# Changing a minibinder against UPF0122 protein DHS57_07065

The target is UPF0122 protein DHS57_07065 from Erysipelotrichaceae, or possibly one domain of it.

Target sequence: MQNKTIYINALLDRYGTLLTKKQLHVCNLYYVEDLSLAEIAELESVSRTAIHDIIKRSEQLLLKYENKLKIYESFLKRMKLYKEIKSIGDKEIINLIDKCIDTEI

Starting binder sequence: SDDARDVLLDHLENLDEEDRGAFARLSDEDKDFLYEVLEIQGERAAEKNGLNDDDIDAYEIVPFEQLLRLLARAERQRRDGDRDGDRDRDRDR

Folding the sequences together gives this model.
């Protein structure tokens, strides 16, 4: 099973603009900057319970967005296919696949 | 829930004509999806958790219009097909 933090970070990269500004900010502090709930609560001048709830609801939204839109799942499927094609392709095919990969990033 | 329904109605009342039309053209599945998103972010859920007034903004679906436009764009792309080789049109040939 993939690490939850790694998975949520991947979803945050893709769906962060569909969170409120506050949700995105708090999630970045928690998942990217690795701050504790207490540290975030102090910085944002709110209770720890509020920070925990913001994070919990943000996670629920990210999962719901991925279940509906499957942007991350589709990306993973394409990257797997690119890898398989590169393993059997010649130089010309590998160059084309590298261009495809460049459009994904 | 009644809270998500009330929030949805409030968002709909505040949409401009173009966005309101986009909402009306959404499939029932996409409308249900918007409703479910509002369930997660409902303002009443914030009240239940003891959040103060300053925290309530964090629970609003501020990007309701953004999400609506994303769903509407996805709907349009399905109808227009992609660049070429739309499967439905190719399948008919």
């Amino acid at each position: 099973m993939q690490n939850k933090t790694i998975y949520i970070n991947a979803l945050l990269d893709r769906y962060g603009t569909l969170l409120t500004k506050k949700q995105l900010h708090v999630c970045n502090l928690y998942y990217v900057e690795d701050l504790s709930l207490a540290e975030i609560a102090e910085l944002e001048s709110v209770s720890r319970t509020a920070i925990h709830d913001i994070i919990k609801r943000s996670e629920q939204l990210l999962l719901k967005y991925e279940n509906k839109l499957k942007i991350y799942e589709s990306f993973l499927k394409r990257m797997k296919l690119y890898k398989e094609i590169k393993s059997i392709g010649d130089k010309e095919i590998i160059n084309l696949i590298d261009k495809c990969i460049d459009t994904e990033i | 829930s009644d809270d998500a329904r009330d929030v949805l109605l409030d968002h709909l009342e505040n949409l401009d004509e173009e966005d309101r039309g986009a909402f009306a053209r959404l499939s029932d599945e996409d409308k249900d999806f918007l409703y479910e998103v509002l369930e997660i972010q409902g303002e009443r859920a914030a009240e239940k958790n003891g959040l103060n007034d300053d925290d309530i903004d964090a629970y609003e679906i501020v990007p309701f219009e953004q999400l609506l436009r994303l769903l509407a764009r996805a709907e349009r792309q399905r109808r227009d097909g992609d660049r070429d080789g739309d499967r439905d049109r190719d399948r008919d040939r």

Every structure and outcome here is a computed prediction, with no binding measurements behind it.

## F33M + D55E

The starting binder serves as the reference. Its F33, in helix 3, packs against target K64, Y65 and K68, while its loop residue D55 touches target V46. Changing both is computed to be strongly unfavorable, so the reference stays. The variant has no reliable pose, but flexible methionine may be a poor substitute for a flat ring.

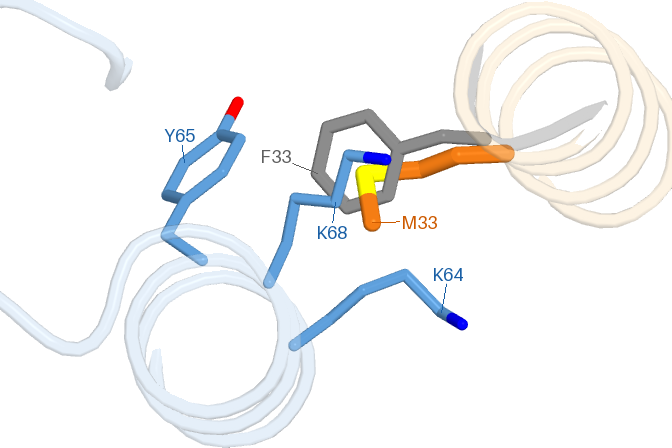
F33M on the reference pose beside target K64, Y65 and K68, with the old side chain gray, the new one orange and target residues blue. Here and below, any dashes link polar atoms that lie close in one sampled model; the text follows the consensus of the predictions, so the two can differ.

## F33Y + E60A

Here F33 gains a hydroxyl next to the same three target residues, and the binder's loop residue E60, which grazes target T20, is shortened. The computed result is highly unfavorable, and neither change is kept. No convincing complex emerges. A polar tip on the ring could be awkward to bury, though E60A may share the blame.

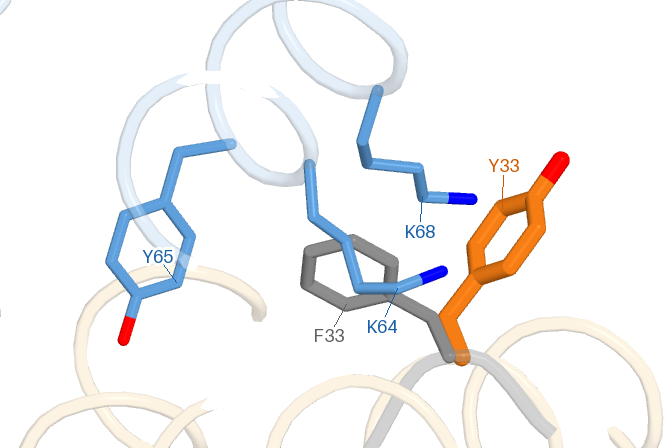
F33Y on the reference pose, with target K64, Y65 and K68.

## E36R + D55A

Binder E36, in helix 3, packs and forms a salt bridge with target K64, and D55 touches target V46. This variant is also computed to be very unfavorable and is dropped. Its placement is uncertain, but arginine would plausibly turn an attraction to the lysine into repulsion.

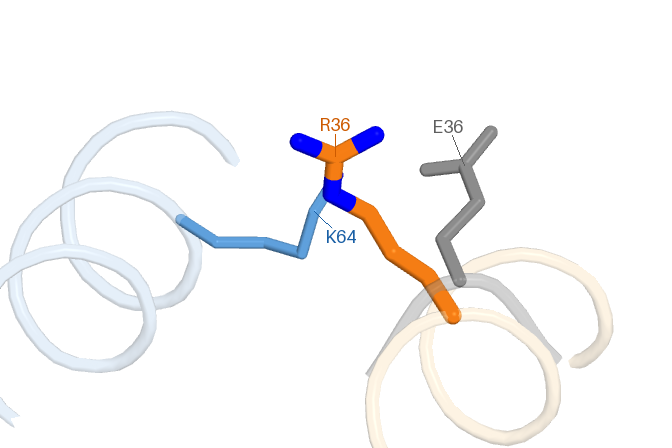
E36R on the reference pose, with target K64.

## E29L + D30T

Binder E29 and D30, neighbors in helix 3, both form salt bridges to target K68. Replacing them together is computed to be unfavorable by a wide margin, leaving the reference in place. There is no dependable pose to inspect. Removing both negative charges probably deprives K68 of its nearby partners.

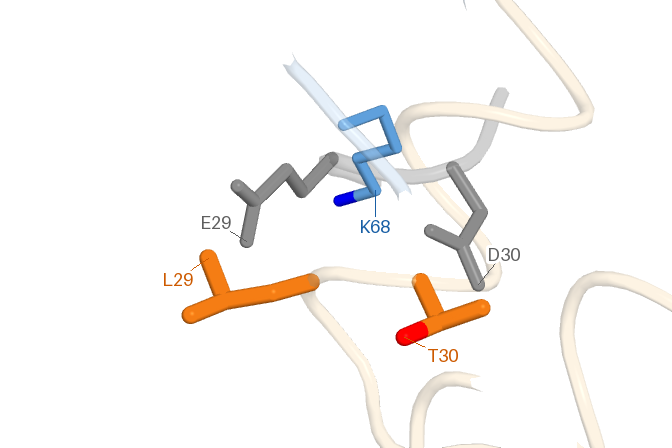
E29L and D30T near target K68.

## E29Q + L67R

Binder E29 pairs with target K68, while L67, in helix 4, rests on target L18 and Y65. The pair is rejected with a strongly unfavorable computed outcome. The binder finds no clear position, perhaps because a charged arginine is ill suited to that hydrophobic patch.

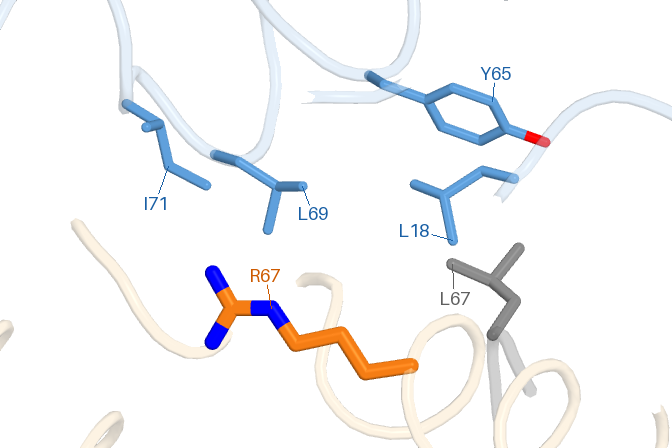
L67R with target L18, Y65, L69 and I71.

## N49E + D55T

In the binder's loop, N49 brushes target T49 and D53, and D55 touches target V46. The variant is computed to be roughly neutral and is not adopted. Neither new residue holds a steady contact. As the pose shifts, binder L71 meets target K68, while the E29 salt bridge and binder P63's contact with target L19 disappear. D55 therefore seems dispensable, pointing suspicion at F33M and E36R in its earlier pairings.

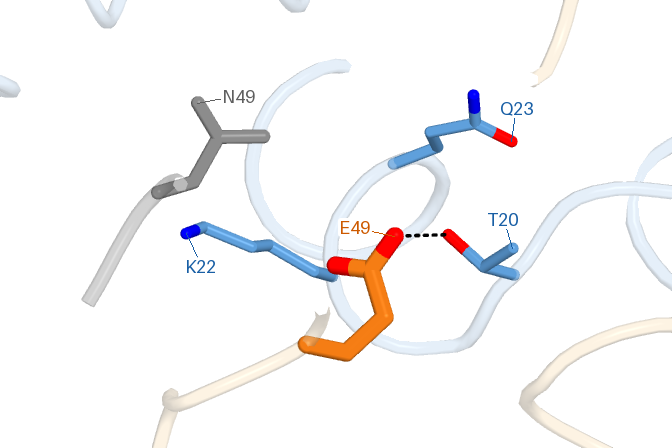
N49E near target T20, K22 and Q23, with the old binder overlaid on the new pose.

## D57E + E60K

Binder D57 has no stable target contact, and E60, in the same loop, just reaches target T20. The computed outcome hardly changes, so the reference holds. The binder takes a different pose, with E57 still unengaged and K60 grazing target T17. Neither charge seems to anchor the loop at this stage.

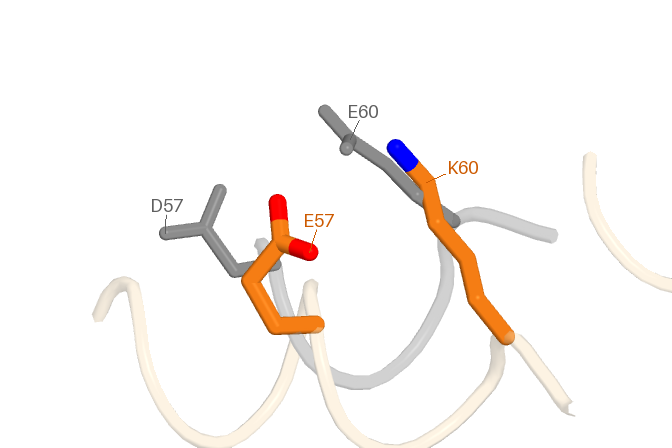
E60K and D57E, with the old binder overlaid on the new pose and no target residue close enough to draw.

## E36P + A58V

Binder E36 supplies the salt bridge to target K64, and A58, in the loop, lies against target K22. These changes are computed to be unfavorable and are discarded. Without a trustworthy pose the cause is open, but proline both removes the charge and tends to disrupt a helix.

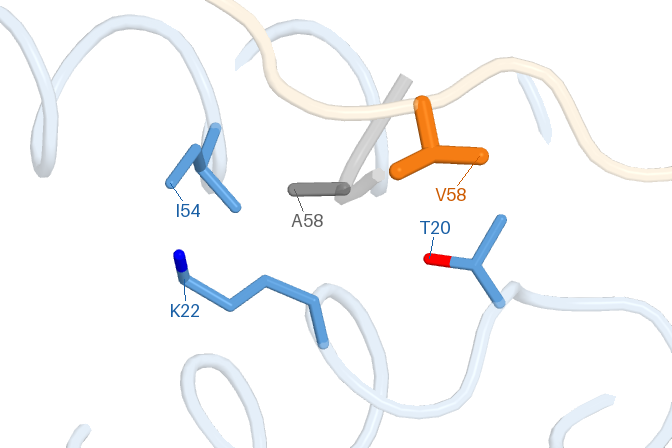
A58V with target T20, K22 and I54.

## Q41V + Y59F

Binder Q41, in helix 3, hydrogen bonds to target Q23 and packs on L61. In the loop, binder Y59 lies against target D53 and R57 and hydrogen bonds to the I54 backbone. The computation rates this variant unfavorable, and it is set aside. Its pose is unresolved. Both changes remove polar groups, so lost hydrogen bonds are a likely cost.

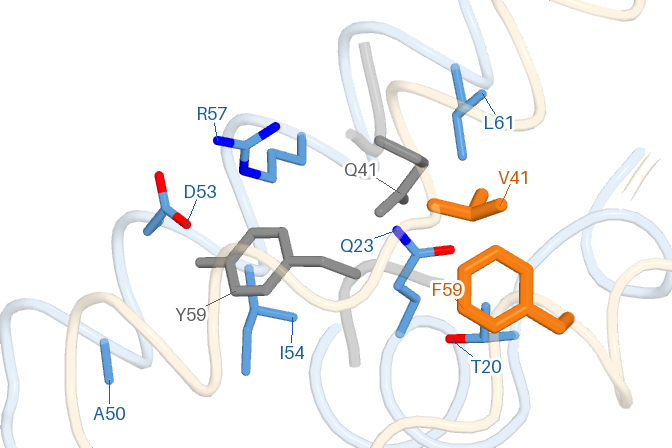
Q41V and Y59F, with target residues including Q23, D53, I54, R57 and L61.

## E47A + K48F

Binder E47 and K48 are charged loop residues with no lasting hold on the target. Replacing them is computed to be strongly favorable, and this variant becomes the reference. Neither A47 nor F48 makes a steady contact, but the pose shifts and binder Y59 now packs against target K22. The pair may act indirectly by altering the loop's preferred shape, though their separate roles are unknown.

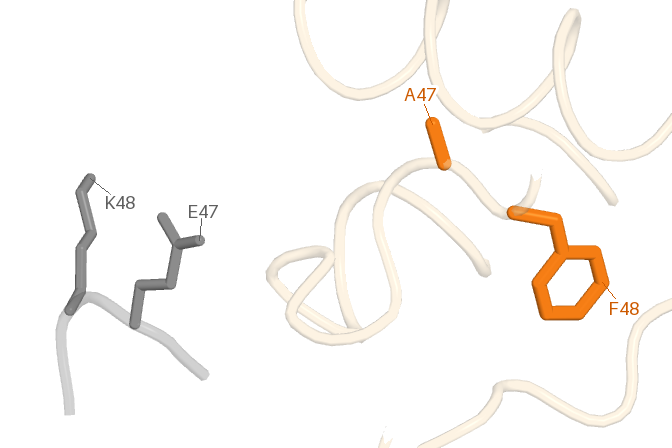
K48F and E47A, with the old binder overlaid on the new pose and no target residue within drawing range.

## Y59H + E60Q

In the new reference, binder Y59 packs against target K21, K22 and H25 and makes backbone-to-backbone hydrogen bonds with both lysines. Binder E60 packs and forms a salt bridge with K22. Changing the two is computed to be unfavorable, and they are restored. Both positions lose their grip, while binder R44 and F48 pick up target R57 and I54, respectively. A smaller ring and a missing charge probably loosen the loop from the lysines.

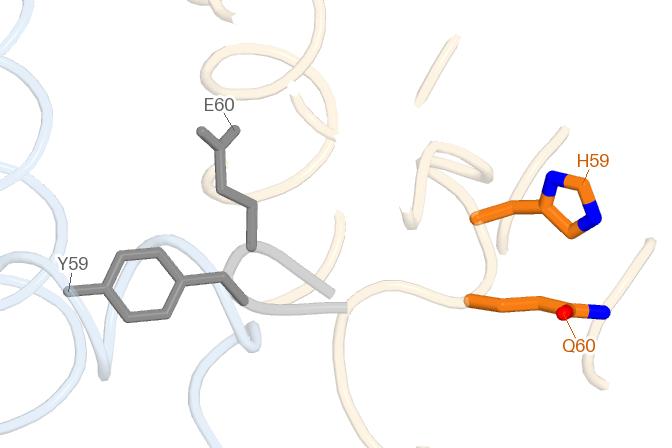
Y59H and E60Q, with the old binder overlaid on the new pose and no target residue near enough to show.

## E29D + R44A

Binder E29 forms a salt bridge with target K68, whereas R44, in the loop, has no regular partner. The computed effect is unfavorable, so the reference stands. The shorter D29 only skims K68, apparently lacking the reach. A44 packs on target R57, binder E43 forms a salt bridge to that arginine, and binder F48 touches target K22 and I54, yet these additions do not rescue the variant.

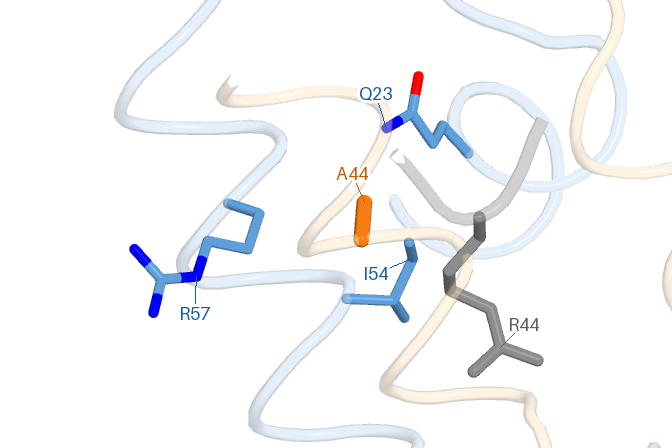
R44A near target Q23, I54 and R57, with the old binder overlaid on the new pose.

## D30S + A74H

Binder D30 makes the other salt bridge to target K68, and A74, in helix 4, has no consistent contact. This pair is computed to be favorable and is carried forward. S30 barely reaches K68, while H74 now packs against target L69. The larger histidine may extend the interface enough to offset the lost bridge, especially with E29 still present, but neither change is tested alone.

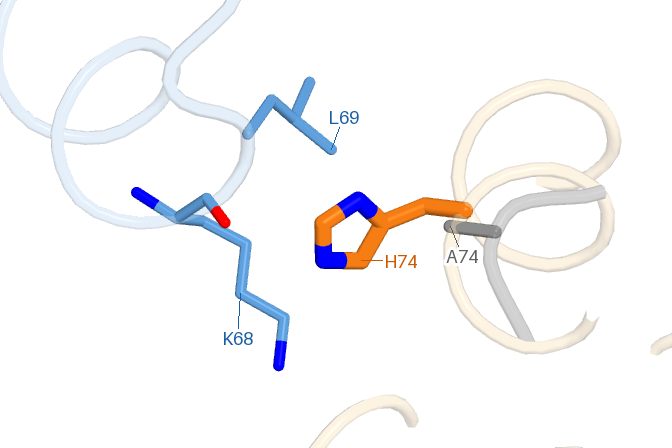
A74H with target K68 and L69.

## G50E + P63S

Both binder residues sit in the loop, where G50 has no steady contact and P63 packs on target L18 and L19. A large unfavorable effect is computed, and the changes are dropped. No reliable pose results. Serine offers less nonpolar surface than proline, and replacing either proline or glycine could change how the loop bends.

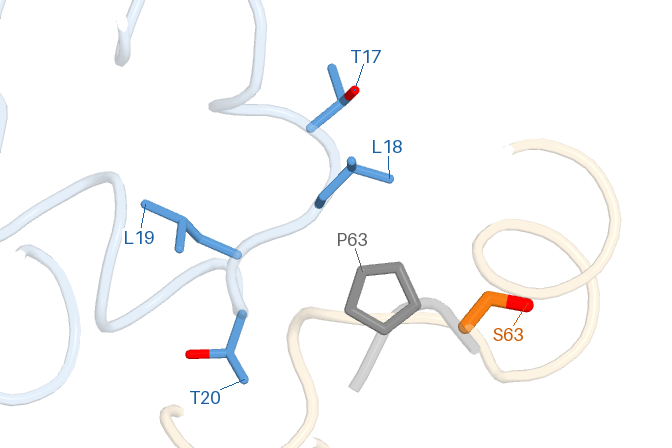
P63S on the reference pose, with target T17, L18, L19 and T20.

## N14R + R44A

Neither N14, in the binder's first helix, nor R44 steadily touches the target. The variant is computed to be unfavorable and is not retained. R14 stays unengaged and A44 again meets target R57. The pose shifts, however, and binder Y59 loses its packing on target K21 and its backbone bonds to K21 and K22, which may account for the decline.

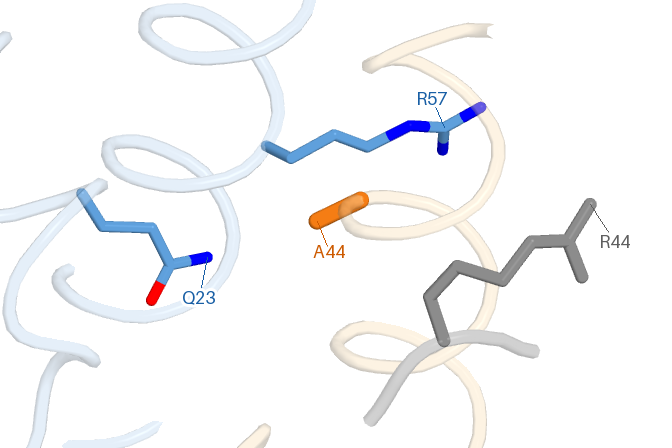
R44A near target Q23 and R57, with the old binder overlaid on the new pose.

## R44A + L51A

Binder R44 and L51 are loop residues without stable target contacts in the reference. Trimming both is computed to be highly unfavorable, so both stay as they were. A44 and binder E43 engage target R57, and binder V37 gains target L61. Meanwhile, binder I40 loses its backbone hydrogen bond to R57, and Y59 lets go of target K21. All three R44A variants fare poorly, suggesting that the arginine helps organize the loop, although each includes a second change.

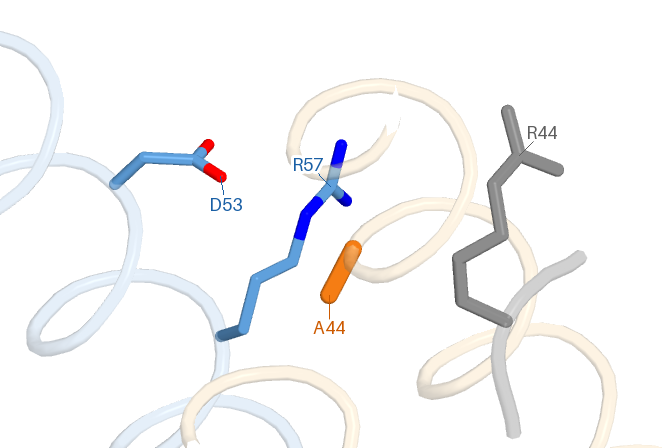
R44A near target D53 and R57, with the old binder overlaid on the new pose.

## D10L + F33W

Binder D10, in helix 1, makes no steady target contact, while F33 lies against target K64, Y65 and K68. The computation finds the pair favorable, making it the new reference. W33 keeps all three partners and L10 gains none, while binder Y59 loses target H25 and P63 loses target L19. Tryptophan may cover the tyrosine and the lysines' carbon chains more fully, without methionine's flexibility or tyrosine's hydroxyl. L10 could also contribute through the binder's own fold.

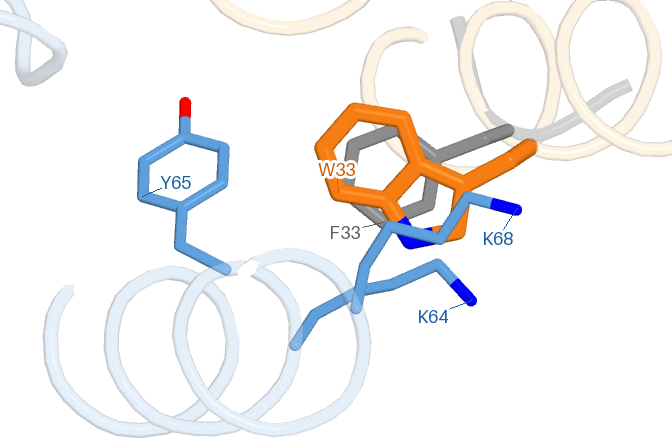
F33W with target K64, Y65 and K68.

## D19V + P63S

Binder D19, in helix 2, has no persistent target contact, and P63 rests on target L18. The outcome is computed to be very unfavorable, and the variant is rejected. V19 remains unengaged, and S63 only brushes target T17 and L18. Binder S30 gains a hydrogen bond to target K68, but those from binder I40, Q41 and Y59 to target R57, Q23 and K21, respectively, vanish. With both P63S variants faring badly, proline's rigidity plausibly helps hold the interface in register.

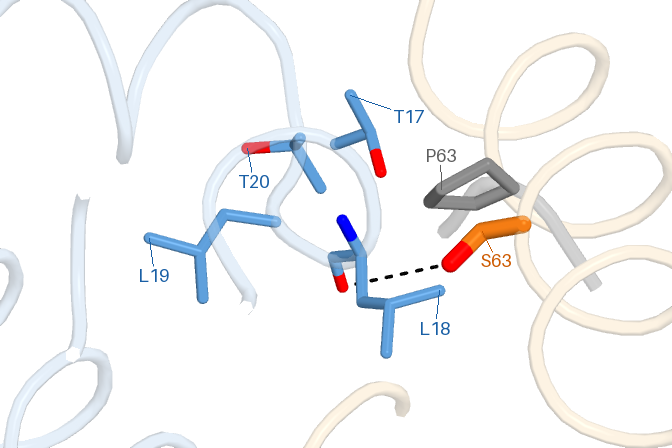
P63S with target T17, L18, L19 and T20.

## The resulting design

The best design overall carries D10L + D30S + F33W + E47A + K48F + A74H. It is computed to be far more favorable than the start, with a confidently predicted interface.

Final binder sequence: SDDARDVLLLHLENLDEEDRGAFARLSDESKDWLYEVLEIQGERAAAFNGLNDDDIDAYEIVPFEQLLRLLARHERQRRDGDRDGDRDRDRDR

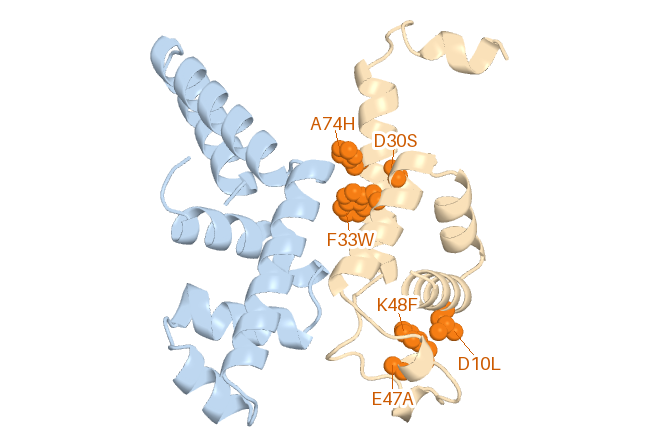
The final complex, with the target pale blue, the binder pale orange and side chains that differ from the start as orange spheres.

## What this target wants from a binder

The predictions favor nonpolar packing along two helical stretches of the target. From binder helix 3, a large aromatic W33 covers target K64, Y65 and K68, supported by V37 and by I40, which reaches target L61. From helix 4, binder L67 covers target L18 and Y65, L70 meets target L69 and I71, and L71 meets target K68. Binder H74 extends this surface to target L69 and hydrogen bonds to the K68 backbone.

Polar partners complete the modelled interface: acidic E36 for target K64, acidic E60 for target K22, and glutamines at binder positions 41 and 66 for target Q23 and T17. In the binder's loop, the predictions favor aromatic Y59 against target K21 and K22, rigid P63 against target L18, and the A47 and F48 pair despite its lack of steady contacts.

Because every change is tested in a pair, the cautions are inferences. The predictions argue against methionine or tyrosine at binder position 33, arginine or proline at 36, arginine at 67, serine at 63 and alanine at 44, and against removing both acids at 29 and 30.